Swaps in a minibinder against dermatopontin

The target was dermatopontin from the periwinkle Littorina saxatilis, possibly a single domain of the protein. The starting design was a 78-residue minibinder. Every structure and binding outcome here came from prediction, and nothing was measured.

Target sequence: MMTWFLLATSCLLFAPVDCGGWVNDWNQKAQRNCSNGSFLSNIDSEHNNDYEDRRFRMSCRSLPVSGGTASCVWTSILNSWDDDVGHQCPDGGYVGGMTSYHDNHHEDRRYRLYCCNLSGHYTYGCYTTDYVNNYDETFMFSVPNNLVLGGMKSVHRNWNEDRKFKFIICGMKSINQ

Starting binder: FAEIFNNLSEPDAEVVVGQMEVIVPQEYKKLKEAGRPLDPKAVEEITDKILASLKKAGFQEATRDQVKKLAIILLAQQ

This is the structural model for those sequences.
Amino acid sequence: MMTWFLLATSCLLFAPVDCGGWVNDWNQKAQRNCSNGSFLSNIDSEHNNDYEDRRFRMSCRSLPVSGGTASCVWTSILNSWDDDVGHQCPDGGYVGGMTSYHDNHHEDRRYRLYCCNLSGHYTYGCYTTDYVNNYDETFMFSVPNNLVLGGMKSVHRNWNEDRKFKFIICGMKSINQ
Amino acid sequence: FAEIFNNLSEPDAEVVVGQMEVIVPQEYKKLKEAGRPLDPKAVEEITDKILASLKKAGFQEATRDQVKKLAIILLAQQ
Repeated sequence: MMTWFLLATSCLLFAPVDCGGWVNDWNQKAQRNCSNGSFLSNIDSEHNNDYEDRRFRMSCRSLPVSGGTASCVWTSILNSWDDDVGHQCPDGGYVGGMTSYHDNHHEDRRYRLYCCNLSGHYTYGCYTTDYVNNYDETFMFSVPNNLVLGGMKSVHRNWNEDRKFKFIICGMKSINQ
Repeated sequence: FAEIFNNLSEPDAEVVVGQMEVIVPQEYKKLKEAGRPLDPKAVEEITDKILASLKKAGFQEATRDQVKKLAIILLAQQ
């Protein structure tokens, strides 16, 4: 009885800041794809100077429209090492996930996006945010209600061995709207 | 907030509000980082940036008065 009560302690008691379901350890692949009818709505990230790397926390939210069937595909790798990332899911698509791969030699990450198209619908009125972080900073980004994630941009700086991020946010509507 | 944009369709008004909920905090942060006060000139500059962004995104029917009204409300929440 005593031992299972001790196991009931939440991760909040041990590391409340770190108790957020990071999808990767340092130096490891980060990957999340959302279920059908959902999109990648929350992207949180922190940098660590000792690892010269970032961790990601990713969450999904239901699409702001009803109906349709999602058809999703992973992009190719979107960037060479140290190079810019810039991708908007094509044909009025949305981002249903992300993969990120680290290399210790480059001290950088390469990215893929899980680009989805919902039948009978399209993204519109897209806006690219300003940078959501400075180099070395933690960020937490949530797509506003009634919008979806349409894409991502990122730049690397060798001095910091880190990246800044922009996100493309869009409305979604049916073809007959 | 979408009711501020009563000349837009409800979906379009919701998109405009959502975009401003990202733009306004980012513009406020830039003012603070530049050491600039949030004065009437800064409010007009932020309003102009938002209008330009909304025009680019296809929301030309959002008026300056509507955008400024919501921008002031969102700035007050910072």

The site comprised the target's strand residue Tyr124, the following stretch through Gly125, Tyr127 and Asp130, and a neighbouring patch including Pro144, Leu147 and Ile169. The binder's first helix lay across it, with further contacts from the second helix and Phe59 in a loop. Each mutant was made from and compared with the reference, meaning the best design so far. Swaps always name binder positions.

Mutant 1. With K30N and A57Y, predicted binding went down sharply. Binder Lys30, on the first helix, had formed a salt bridge with target Asp130, which the shorter, neutral asparagine hardly reached. On the second helix, Ala57 had rested on target Gly125, whereas tyrosine lay against Cys126 and Tyr127. Contacts shifted along the first helix too, suggesting that the bulky ring had nudged the binder, though the lost salt bridge could also have contributed.

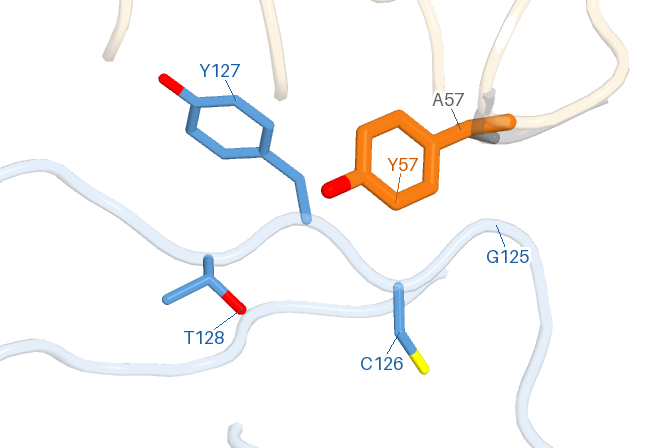
A57Y beside target Gly125, Cys126, Tyr127 and Thr128, with the old side chain gray, the new one orange and the target blue. These views use one predicted model apiece and draw its polar contacts as dashes; the description keeps to bonds found in a majority of the models.

Mutant 2. The affinity of the V15A, Q26M mutant was estimated to be lower than the reference's. On the first helix, Val15 had nestled against target Tyr124, Leu147 and Gly171, which alanine only grazed. Further along, methionine lay on target Thr129, Asp130 and Val132 but could not make Gln26's hydrogen bonds to the backbone of Asp130 and Tyr131. Either the lost packing or the lost bonds could have explained the drop.

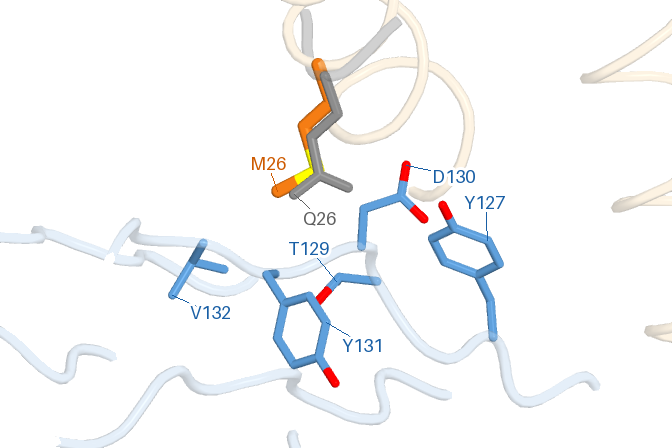
Q26M with target Tyr127, Thr129, Asp130, Tyr131 and Val132.

Mutant 3. In silico, the Q19P, Q26M mutant's affinity fell far below the reference's, and no reliable bound structure emerged. Binder Gln19, in the middle of the first helix, had hydrogen-bonded to the backbone of target Gly125 and leaned on Tyr127. Proline lacks the backbone NH that a helix needs and may have distorted it, while Q26M again removed a polar side chain.

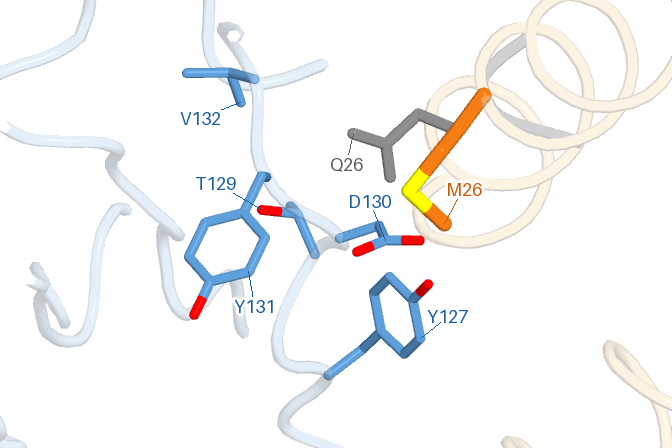
Q26M laid onto the reference pose, with target Tyr127, Thr129, Asp130, Tyr131 and Val132.

Mutant 4. G18R and E21K were evaluated together, and this binder was predicted to bind much more weakly. Both original first-helix residues had only brushed the target near Pro144. Arg18 now pressed on target Leu147, while Lys21 found no lasting partner. Binder Asp12 gained a salt bridge to target Lys173, but Val22 lost target Thr129 and Pro144, and Gln19 left Tyr127. A long side chain in glycine's place may have levered the helix out of position.

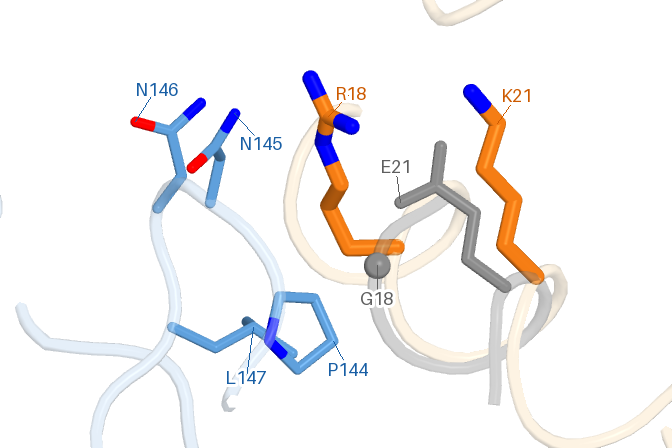
G18R and E21K with target Pro144, Asn145, Asn146 and Leu147.

Mutant 5. Per the model, E14K with Q26E probably boosted affinity. Lys14, early in the first helix, lay against target Asn146 as the glutamate had. Glu26 kept a hydrogen bond to the backbone of target Asp130, lost the one to Tyr131, and gained a bond to Tyr127 and contact with Thr129. It also brought a negative charge close to Asp130, so the contacts gave no clear explanation. Both swaps were carried into the new reference.

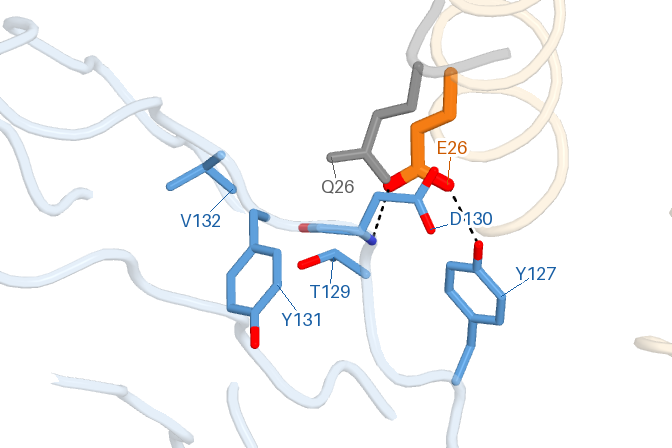
Q26E with target Tyr127, Thr129, Asp130, Tyr131 and Val132.

Mutant 6. With D12T and E21F in place, the binder greatly underperformed the reference in prediction and could not be placed with confidence. Asp12, near the start of the first helix, had hydrogen-bonded to target Tyr124, while Glu21 had been peripheral. Losing the aspartate seemed the likelier cause, although the two swaps were not separated.

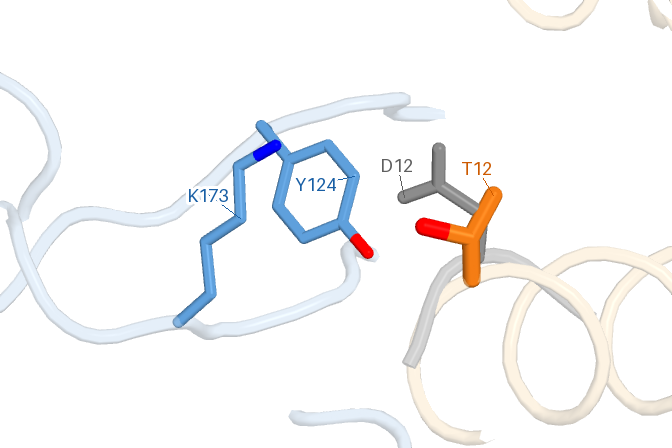
D12T laid onto the reference pose, with target Tyr124 and Lys173.

Mutant 7. With D12G and E26L, computed binding went down steeply, again without a dependable pose. Glycine left no side chain to bond with target Tyr124, and leucine could not replace Glu26's hydrogen bonds to target Tyr127 and the Asp130 backbone. The binder had thus given up polar contacts at both ends of the site.

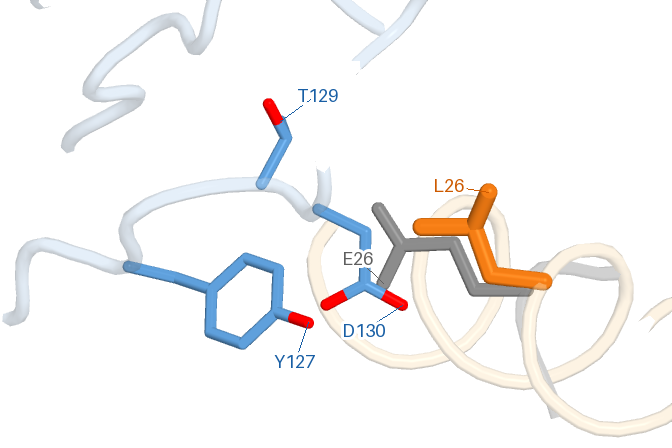
E26L laid onto the reference pose, with target Tyr127, Thr129 and Asp130.

Mutant 8. The K30Y, A57S mutant's affinity was estimated to be close to the reference's. Tyr30 replaced the salt bridge to target Asp130 with a hydrogen bond and packing against the same residue. Ser57 stayed on target Gly125 and added a hydrogen bond to the Cys126 backbone. A positive charge at position 30 therefore appeared dispensable, at least in this pairing. The reference stood.

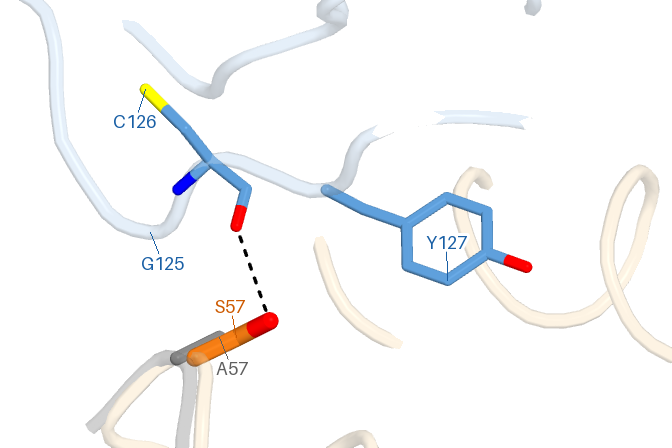
A57S with target Gly125, Cys126 and Tyr127.

Mutant 9. In silico, A57S alone was on par with the reference in affinity. Serine again kept alanine's contact with target Gly125 and bonded to the Cys126 backbone. The new bond may only have repaid the cost of taking those polar groups out of water. The result also implied that K30Y had been roughly neutral.

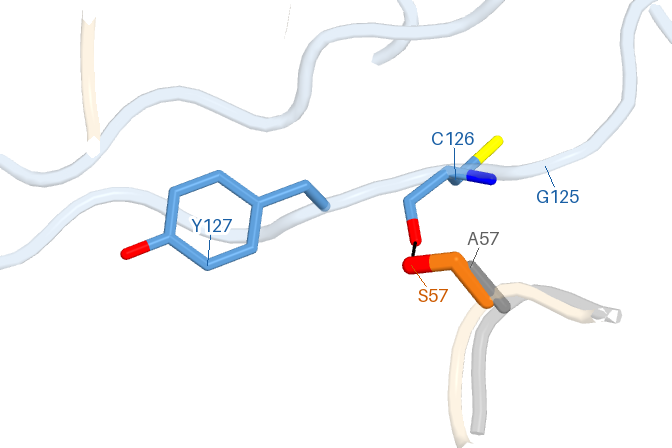
A57S with target Gly125, Cys126 and Tyr127.

Mutant 10. D12N was evaluated alone, and this binder was predicted to bind far more weakly, with no trustworthy pose. Asparagine is about the size of aspartate and can still hydrogen-bond, but it is uncharged. Together with the threonine and glycine mutants, this suggested a need for the carboxylate, a strong acceptor for target Tyr124 that might also be attracted to nearby Lys173.

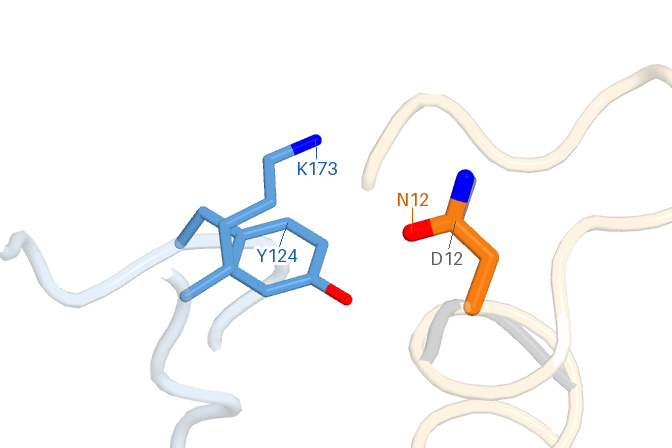
D12N laid onto the reference pose, with target Tyr124 and Lys173.

Mutant 11. Per the model, Q19E probably lowered affinity a great deal, and the binding mode became uncertain. Glutamate has glutamine's shape but lacks the amide NH2 that could donate a hydrogen bond to the backbone of target Gly125. It would also have put a charge beside the target's nonpolar Leu147 and Ile169, where shedding water was likely to be costly.

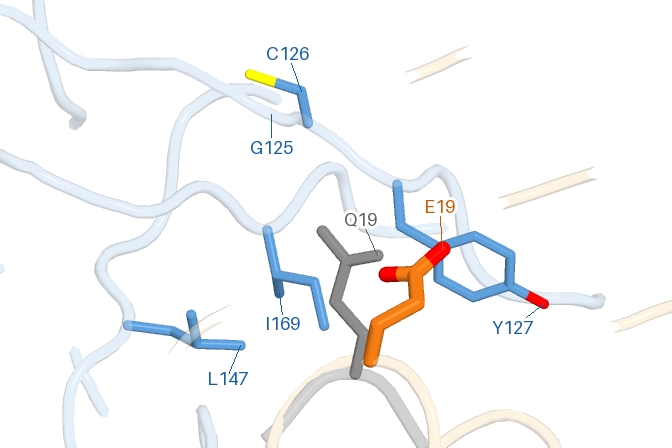
Q19E laid onto the reference pose, with target Gly125, Cys126, Tyr127, Leu147 and Ile169.

Mutant 12. With Q19L in place, the binder was predicted to outperform the reference. Leucine gave up glutamine's contacts with target Gly125 and Tyr127 and settled against Leu147 and Ile169, while binder Ser53 came against Tyr127. The Gly125 hydrogen bond was evidently not essential. A helix-friendly hydrophobic residue seemed to suit this patch, which also made charge the better explanation for Q19E. This mutant became the reference.

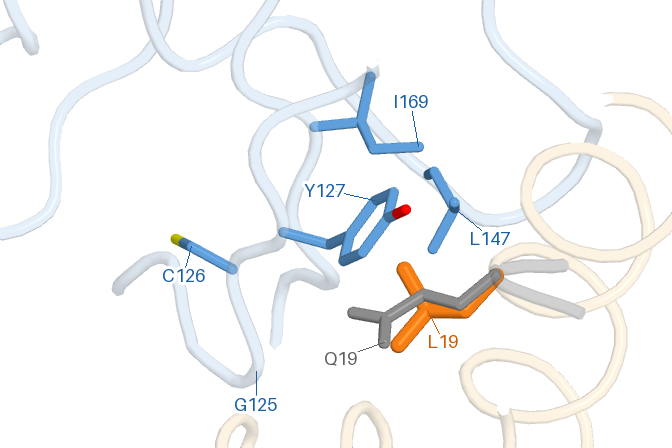
Q19L with target Gly125, Cys126, Tyr127, Leu147 and Ile169.

Mutant 13. With E26Q, which restored the original glutamine, predicted binding stayed put. Gln26 kept the hydrogen bonds to target Tyr127 and the Asp130 backbone and removed one like-charge pairing, although binder Glu27 now sat near Asp130. Charge at position 26 seemed to matter little. That hinted that E14K had supplied the gain in mutant 5, though it was never tested alone.

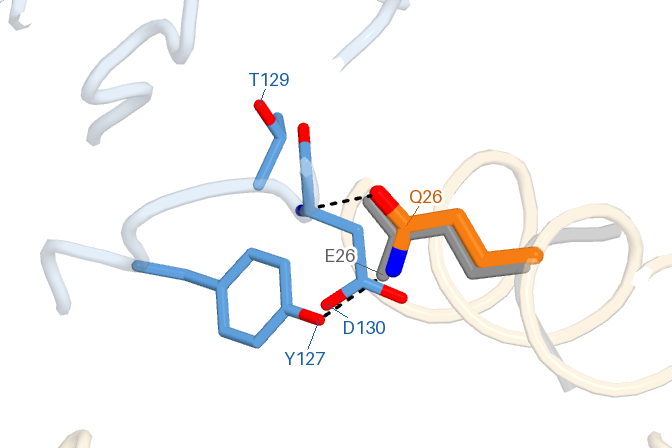
E26Q with target Tyr127, Thr129 and Asp130.

Mutant 14. A57S, now in the Leu19 background, had an estimated affinity close to the reference's. Serine once more sat on target Gly125, as alanine had, and its added bond to the Cys126 backbone brought no evident benefit.

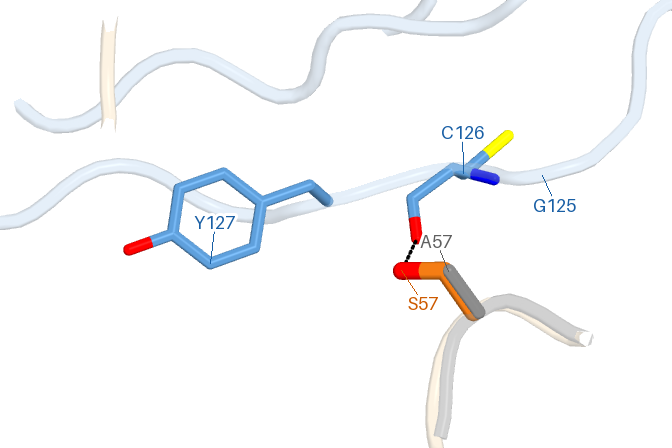
A57S with target Gly125, Cys126 and Tyr127.

Mutant 15. In silico, the E26Q, A57S mutant's affinity was level with the reference's. Gln26 retained the bonds to target Tyr127 and the Asp130 backbone but slipped off Thr129, and Ser57 bonded to the backbone of target Cys126. The swaps were as neutral together as apart, and neither was kept.

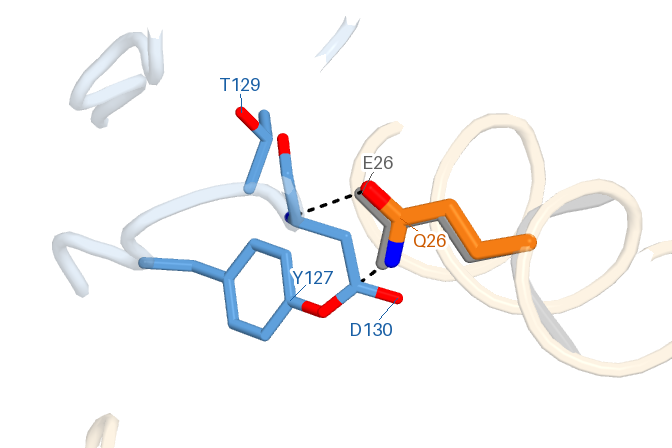
E26Q with target Tyr127, Thr129 and Asp130.

The best design overall was mutant 12, carrying E14K, Q19L and Q26E. It was predicted to bind better than the starting design, with a confidently modelled interface.

Final binder: FAEIFNNLSEPDAKVVVGLMEVIVPEEYKKLKEAGRPLDPKAVEEITDKILASLKKAGFQEATRDQVKKLAIILLAQQ

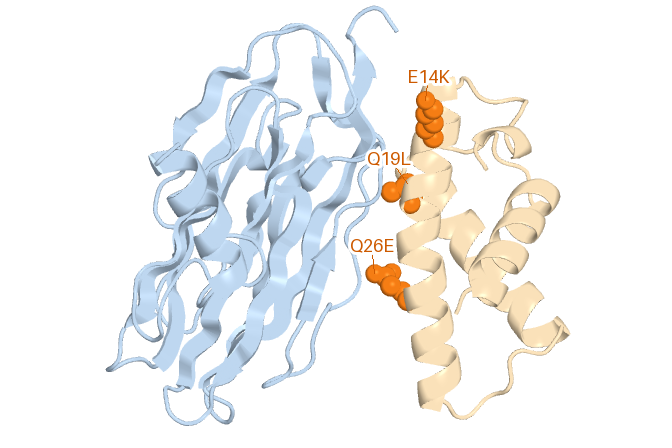
The whole final complex, with the target pale blue, the binder pale orange and the side chains that differ from the start as orange spheres.

The predictions favored a binder helix with a hydrophobic middle and polar contacts at each end. In the middle, Val15, Leu19 and Val22 covered the target's Pro144, Leu147 and Ile169 patch, and Ile23 rested on Tyr127. At one end, Asp12 bonded to target Tyr124, with Lys14 beside Asn146. At the other, glutamate or glutamine at 26 bonded to target Tyr127 and the Asp130 backbone, and lysine or tyrosine at 30 engaged Asp130. A small alanine or serine at 57 fitted against target Gly125, alongside binder Phe59.

The clearest things to avoid were losing the carboxylate at 12 and placing a negative charge at 19. Proline at 19, bulk at 18 or 57, alanine at 15, nonpolar residues at 26, asparagine at 30, and lysine or phenylalanine at 21 also accompanied weaker predicted binding, but only in paired swaps, so their individual effects remained uncertain.